The target was an AhpC/TSA family antioxidant protein from Bacteroidia.

Target sequence: MKKMKKKLIALIFVLMAMPLVHAQKSEITVKGSVKFPDDKSKIRIFYADKFDEVVIDSFEVKADHTFEKKVTLPFPGIYYIDCQKWEYLEFWGEDENIEVHFRGQDTAKIKIKNPLYEHIVNPGRNNELMNLQNYFDHMAYQGMISAGKEVYQAGKSTCDEWKEYVKKAYDRNAETSEEYIKYLVRYYGDRNSAISLLYRLKDEELKNSILTYFQKNKPDYIPYVKYVKEEEERLSQAAKLEAGKIAPGFSFPTPDGKKTLGPENFKGKYLLIDFWASWCGPCRKAIPHLKEAYAKYKAQGFEILSVSIDRKETDWKKALNEEKMPWSQTCAPNSGKDIMSTYQFSGIPHLVLLDKDGKIIERGIVATELDETLAKIIAE

Starting minibinder sequence: RFRRIRLPDGRFVFFDIRSKKFYLRDDPDTVVKAYRNDDGDIILDVYDLKTGELISIIILPSDRR

The two are predicted to dock like this:
Amino acid sequence: MKKMKKKLIALIFVLMAMPLVHAQKSEITVKGSVKFPDDKSKIRIFYADKFDEVVIDSFEVKADHTFEKKVTLPFPGIYYIDCQKWEYLEFWGEDENIEVHFRGQDTAKIKIKNPLYEHIVNPGRNNELMNLQNYFDHMAYQGMISAGKEVYQAGKSTCDEWKEYVKKAYDRNAETSEEYIKYLVRYYGDRNSAISLLYRLKDEELKNSILTYFQKNKPDYIPYVKYVKEEEERLSQAAKLEAGKIAPGFSFPTPDGKKTLGPENFKGKYLLIDFWASWCGPCRKAIPHLKEAYAKYKAQGFEILSVSIDRKETDWKKALNEEKMPWSQTCAPNSGKDIMSTYQFSGIPHLVLLDKDGKIIERGIVATELDETLAKIIAE
Amino acid sequence: RFRRIRLPDGRFVFFDIRSKKFYLRDDPDTVVKAYRNDDGDIILDVYDLKTGELISIIILPSDRR
Repeated sequence: MKKMKKKLIALIFVLMAMPLVHAQKSEITVKGSVKFPDDKSKIRIFYADKFDEVVIDSFEVKADHTFEKKVTLPFPGIYYIDCQKWEYLEFWGEDENIEVHFRGQDTAKIKIKNPLYEHIVNPGRNNELMNLQNYFDHMAYQGMISAGKEVYQAGKSTCDEWKEYVKKAYDRNAETSEEYIKYLVRYYGDRNSAISLLYRLKDEELKNSILTYFQKNKPDYIPYVKYVKEEEERLSQAAKLEAGKIAPGFSFPTPDGKKTLGPENFKGKYLLIDFWASWCGPCRKAIPHLKEAYAKYKAQGFEILSVSIDRKETDWKKALNEEKMPWSQTCAPNSGKDIMSTYQFSGIPHLVLLDKDGKIIERGIVATELDETLAKIIAE
Repeated sequence: RFRRIRLPDGRFVFFDIRSKKFYLRDDPDTVVKAYRNDDGDIILDVYDLKTGELISIIILPSDRR
């Protein structure tokens, strides 16, 4: 990690000093057919910006059920083509033409609930890998949904053998999926589209094998440079939250609005920051564990500061009256969006433990394990 | 078909563009139910597969001002 971070920082600085201000546009031909078109039979080309679709082209299917359009791509990278906002696939948009055939929706005869598997006909080298990934995604999705439904249904049974059998089947499906990704890295890791694998991989060694290939052979390739920049920004922010770092400061209002509190107000004590919300059932289920820890450790210099991300002050105050937490309470502005970004979390409950100097001891503590964590740290 | 979204903690959420459903690929012991709140944020209720209990809530913030 640290070695890779140093290389990424140096690479980013050099590349940012170069004239990288111009995105490399390209033009590709997108063609194919729709077996069952309707008045909603539009073909869309888009890319993802966080959770939003950025549509770059949209065009109709011809009367003969075919389509063919030259599409200008603003940059090389991951794109999507869909039909009727229903059938879709992921492709590498750069310099390869795309041919795909959609079924469409024939609700008059055979109603299909889920989209069928789609693939690029006669793919180039980059979209050959995308086809394999689309197939993998389809199979993994079907397997995960089916196995997950079976586990959920088995959970309603009193038959422990059946529950265990179904759980083992689910686990084998996940393991097979990981082996497939490793195979793709080994045999397709030199494709420009191998950048797409970086967004799938958890295994840092496999990620680094791809990154090393691009650093050596294609260091200026725009999708590679973009990935490196994004990852370095993520790692730079994450480094600010490592154990031993001073926790990011904040100062948020108390329920009566007469003062503000943040980590600095608790210097000299161990502080647990509890990020929660009134509408968060799991957060409220964690509160008894926090009460137990507070009662047990407060005399030893332990404090809790709850930070609500509620938008509505009335909901927050109602929950405070219901839960009767005997420690300090605050509410973050803007539904907690800024504090969630600063503290690098997206899920609640989220517990962060600080030492007496306001340095981070641990983030993401599970409430049921809180006593074990505190006993180890405070009893020293 | 899925869009892959990296969370700040490094986990991936799969978003099915058609069904508007979300899945955690890296946590096979969970099921996710998704909805939008009044602010337009996407909220993911994370359930333990074995017990059916809601164990975590993930917030995917809207960029809306």

All structures and binding effects here were computed, and would need experiments to confirm them.

Design 1, the p.Arg18Trp + p.Ile55Trp + p.Ile57Leu variant, was predicted to bind less strongly than the starting sequence, which remained the baseline. Neither binder could be placed reliably on the target, so contacts could not explain the effect of these loop and strand edits.

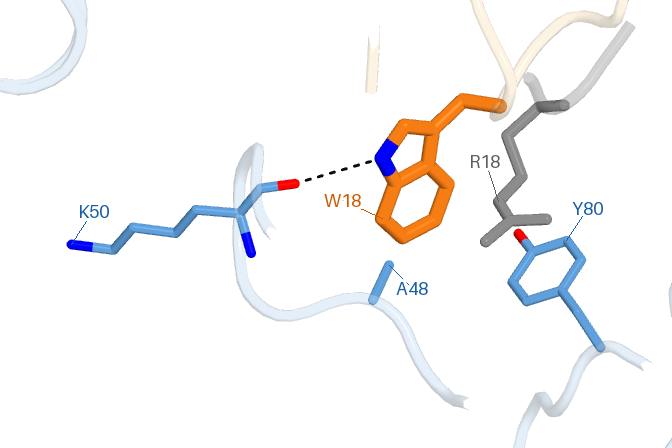
The p.Arg18Trp edit, with the old binder laid onto the new pose, the old side chain gray, the new one orange, and target Ala48, Lys50 and Tyr80 blue. These views use one predicted model apiece and draw its polar contacts as dashes; the text follows the consensus of the predictions, so the two can differ.

In design 2, there was reason to expect that p.Arg6Ala + p.Asp63Glu made binding neither stronger nor weaker. Where the baseline had no settled position, binder loop residue Glu63 formed a salt bridge with target Lys50, while Ala6 in the binder's first strand found no lasting partner. Neither edit was kept.

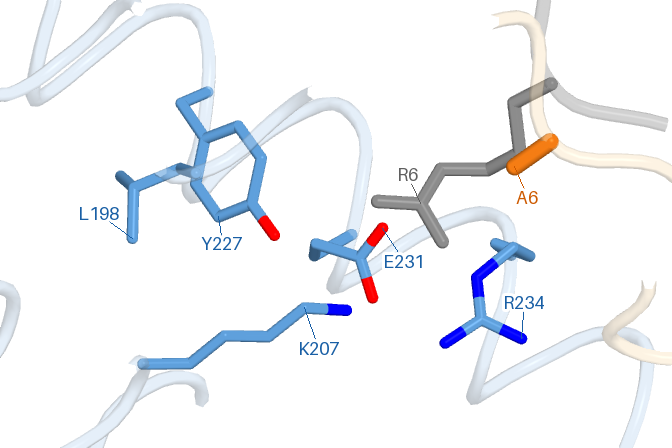
The p.Arg6Ala edit with target Tyr227, Glu231 and Arg234.

In the model of design 3, p.Pro61Leu appeared to leave the binder no better or worse at binding. The new loop leucine rested against target Lys337, apparently too modest a contact to matter, and the baseline stood.

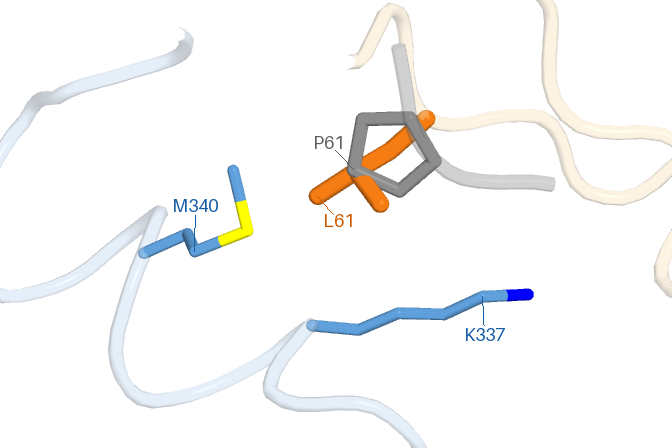
The p.Pro61Leu edit with target Lys337 and Met340.

Design 4, carrying p.Asp63Glu alone, was predicted to bind about as strongly as the baseline and was dropped. The glutamate packed and paired its charge with target Lys50, but also lay near target Asp49, whose like charge may have offset the attraction.

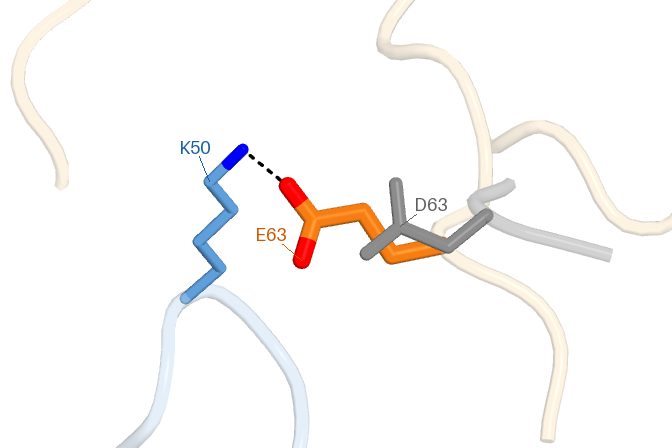
The p.Asp63Glu edit with target Lys50.

In design 5, p.Arg1His + p.Pro28Val was expected to leave binding about the same. The terminal histidine only grazed target Tyr88, Tyr117 and Glu118. The loop valine lay against target Tyr170 and hydrogen-bonded to it through its own backbone. These contacts brought no clear benefit, and both edits were set aside.

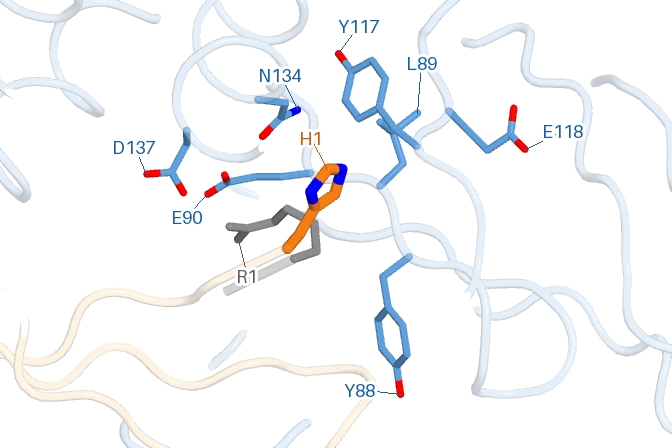
The p.Arg1His edit with target Tyr88, Tyr117 and Glu118.

As modelled in design 6, p.Pro61Phe appeared to leave the binder better at binding the target. In contrast to the uncertain placement with proline, the loop phenylalanine settled against target Ser335, Lys337 and Met340. Leucine had reached only the lysine, suggesting that this patch suited a broad ring able to cover the methionine as well as the lysine's hydrocarbon stem. This became the baseline.

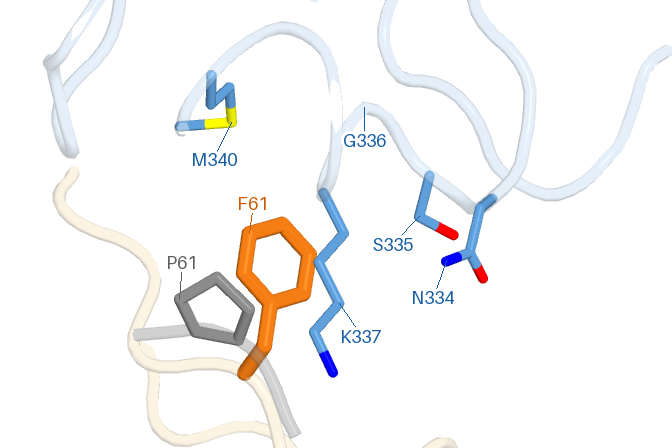
The p.Pro61Phe edit with target Ser335, Lys337 and Met340.

Design 7, the p.Ile57Phe + p.Arg65Ser variant, was computed to bind less strongly and was discarded. In the baseline, Ile57 in the binder's sixth strand sat against target Trp279, Cys280 and Pro282, with a main-chain hydrogen bond to target Ile348. Binder Arg65 hydrogen-bonded to target Ser335, though near the like-charged target Arg311. The variant could no longer be placed reliably. A bulky ring may have disturbed the strand's fit, but the serine could also have been responsible.

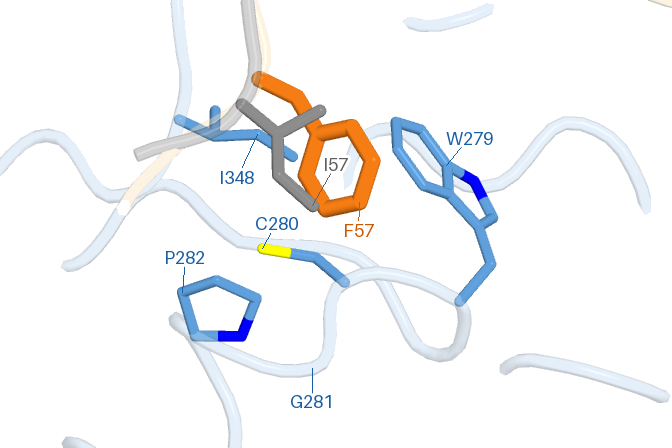
The p.Ile57Phe edit with target Trp279, Cys280, Pro282 and Ile348.

In design 8, there was reason to expect that p.Pro8Leu + p.Asp39Glu made binding stronger. The loop leucine retained proline's packing against target Gln344 and Phe345 and added a backbone hydrogen bond to target Ser346, which binder Leu7 now also touched. Replacing proline frees an amide and loosens the backbone, which may have allowed this fit. The glutamate preserved aspartate's packing and salt bridge with target Arg311. The edits were not tested separately, and both entered the baseline.

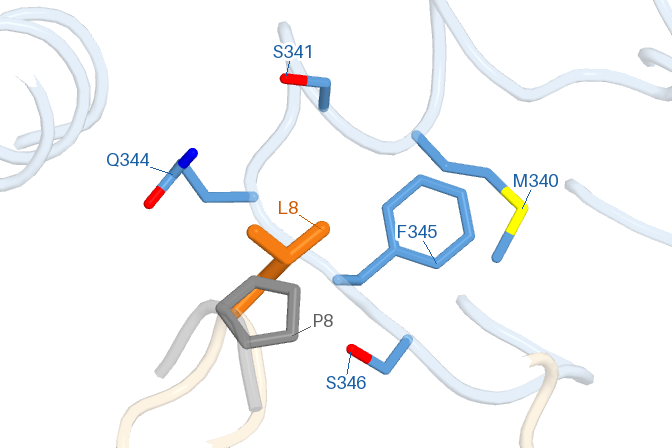
The p.Pro8Leu edit with target Gln344, Phe345 and Ser346.

In the model of design 9, p.Leu60Phe + p.Phe61Arg appeared to leave the binder worse at binding. Binder strand position 60 met target Phe51 with either side chain. The arginine touched target Ser335 and hydrogen-bonded to its backbone, but gave up target Lys337 and Met340 and brought positive charge near target Arg311. Elsewhere, binder Asp41 gained a salt bridge to that target arginine, while binder Asp63 lost one to target Lys50. Lost packing and repulsion were plausible causes, although neither edit was isolated. Both were dropped.

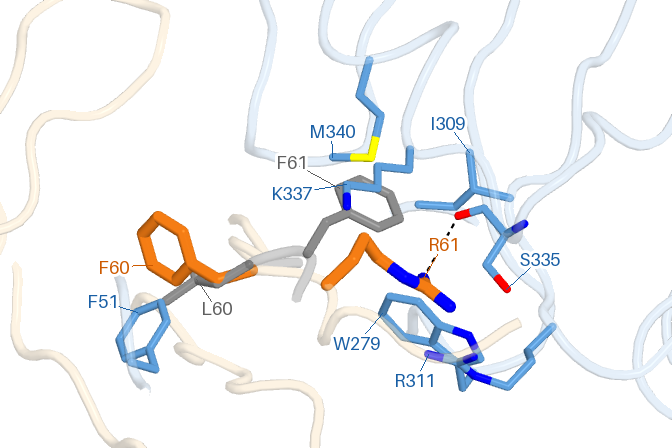
The p.Leu60Phe + p.Phe61Arg edits with target Phe51, Arg311, Ser335, Lys337 and Met340.

Design 10, the p.Ile17Leu + p.Lys50Phe variant, was predicted to bind more strongly. The leucine met target Tyr80 and Tyr88, as isoleucine had. Binder Lys50 had merely brushed target Gly155, whereas phenylalanine packed against target Val151 and Lys167, possibly burying more nonpolar surface. Binder Arg1 also gained contact with target Tyr141, though binder Asp29 approached the like-charged target Asp171. Both loop edits joined the baseline, their individual contributions unresolved.

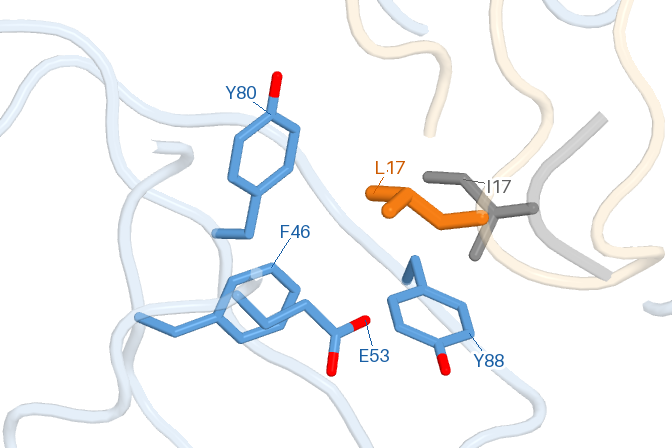
The p.Ile17Leu edit with target Phe46, Tyr80 and Tyr88.

In design 11, p.Arg18Glu + p.Ile57Tyr was expected to make binding far weaker. Binder Arg18 had lain against target Trp86, Tyr88, Asn114 and Pro115, hydrogen-bonding to the asparagine, while glutamate kept only the tryptophan contact. Binder Arg1 and Arg3 also lost contacts, although binder Ser62 gained a backbone hydrogen bond to target Lys337. The tyrosine retained isoleucine's partners, so any cost of its bulk was not evident from them. The shorter, oppositely charged glutamate may have contributed, and neither edit was kept.

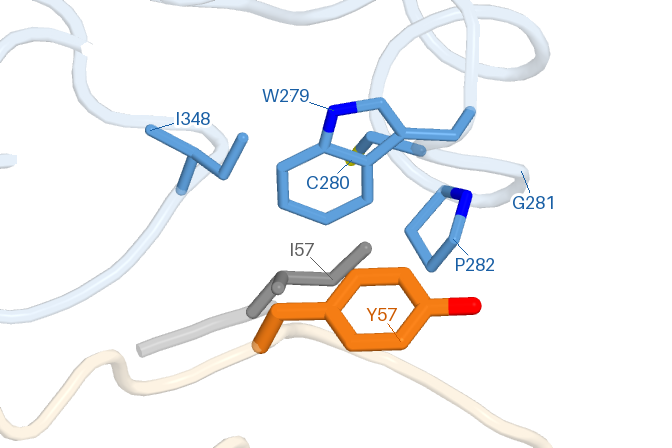
The p.Ile57Tyr edit with target Trp279, Cys280, Pro282 and Ile348.

As modelled in design 12, p.Leu54Asp appeared to leave the binder worse at binding. This loop position still touched target Pro282 and gained a salt bridge with target Lys285. The ion pair probably failed to repay the cost of stripping water from a carboxylate beside the nonpolar proline ring. Leucine stayed.

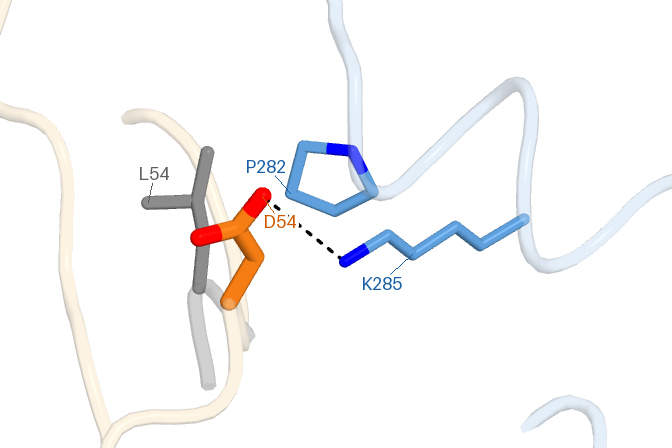
The p.Leu54Asp edit with target Pro282 and Lys285.

Design 13, the p.Asp63Ser variant, was predicted to bind about as strongly as the baseline. The loop exchanged packing and a salt bridge with target Lys50 for a hydrogen bond to target Asp52. It seemed an even trade, and aspartate stayed.

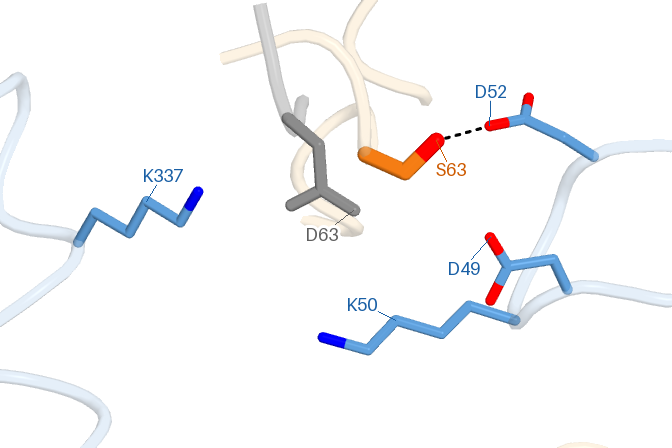
The p.Asp63Ser edit with target Asp49, Lys50, Asp52 and Lys337.

In design 14, there was reason to expect that p.Arg4Tyr + p.Arg18Gln + p.Ile57Val made binding stronger. Arg4 in the binder's first strand had formed salt bridges with target Glu90 and Asp137 but lay against the like-charged target Arg200. Tyrosine kept that packing and hydrogen-bonded to the aspartate, plausibly relieving repulsion. The glutamine retained only target Tyr88 and Pro115. The valine lost target Cys280 but kept the other packing and the main-chain bond, and binder Arg65 lost a hydrogen bond to target Asn334. No single edit could be credited, and all three entered the baseline.

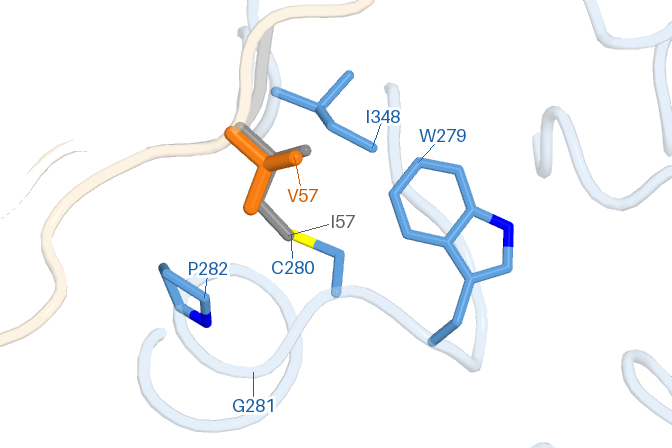
The p.Ile57Val edit with target Trp279, Cys280, Pro282 and Ile348.

In the model of design 15, p.Asp63Ser appeared to leave the updated baseline no better or worse at binding. Serine gave up target Lys50 for hydrogen bonds to target Asp49 and Asp52. Binder Arg36, Ser62 and Arg65 gained polar contacts, while binder Phe12 parted from target Tyr199. Gains and losses apparently cancelled, and the edit was not kept.

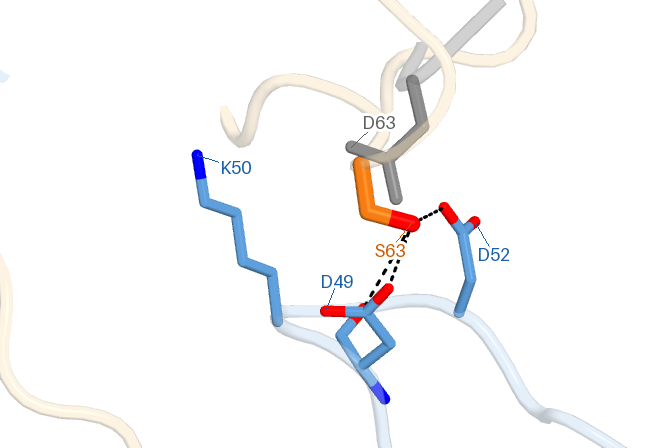
The p.Asp63Ser edit with target Asp49, Lys50 and Asp52.

Design 16, the p.Phe15Met variant, was computed to bind about as strongly as the baseline. Phenylalanine in the binder's second strand had no consistent target partner, whereas methionine reached target Phe51, as did binder Val13. Binder Arg36 gained a salt bridge with target Asp52, but binder Tyr4 lost its hydrogen bond to target Asp137, perhaps offsetting these additions. The baseline stood.

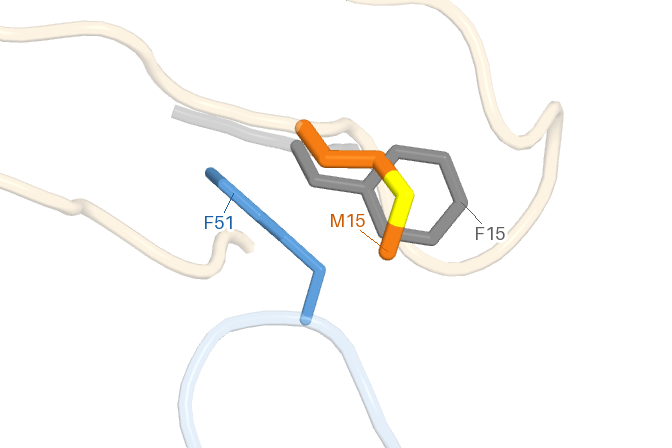
The p.Phe15Met edit with target Phe51.

Design 14 was the best overall, with a confidently modelled interface and far better predicted binding than the start. It carried p.Arg4Tyr + p.Pro8Leu + p.Ile17Leu + p.Arg18Gln + p.Asp39Glu + p.Lys50Phe + p.Ile57Val + p.Pro61Phe.

Final sequence: RFRYIRLLDGRFVFFDLQSKKFYLRDDPDTVVKAYRNDEGDIILDVYDLFTGELISVIILFSDRR

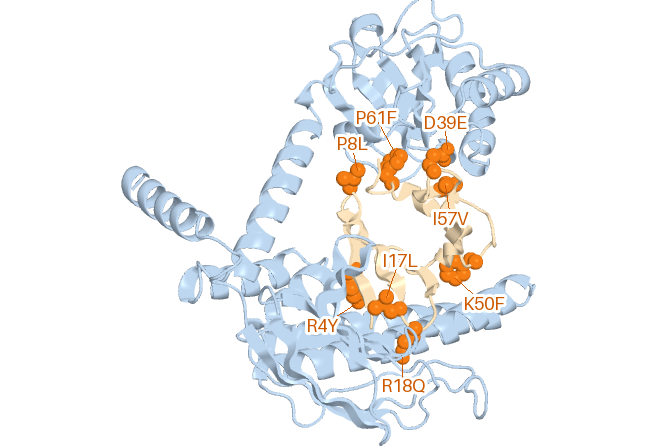
The final complex, with the target pale blue, the binder pale orange and side chains that differ from the start as orange spheres.

The predictions favored a binder strand paired with the target backbone, through binder Val57 and Ile59 to target Ile348 and Ser346, followed by an aromatic ring at binder position 61 against target Lys337 and Met340. That phenylalanine was the only gain traced to a single edit. Combined edits supported nonpolar side chains at binder positions 8, 17 and 50, facing target Phe345, Tyr80 and Val151 respectively. They also supported tyrosine at binder position 4 beside target Arg200, neutral glutamine at binder position 18, and a retained acid at binder position 39 opposite target Arg311.

The predictions disfavored aspartate in place of binder Leu54. Less certainly, because other edits came along, they disfavored aromatic residues at binder position 57, arginine at 61, and glutamate or tryptophan at 18. Binder position 63 tolerated aspartate, glutamate or serine. Overall, the models favored well-fitted nonpolar packing over added salt bridges.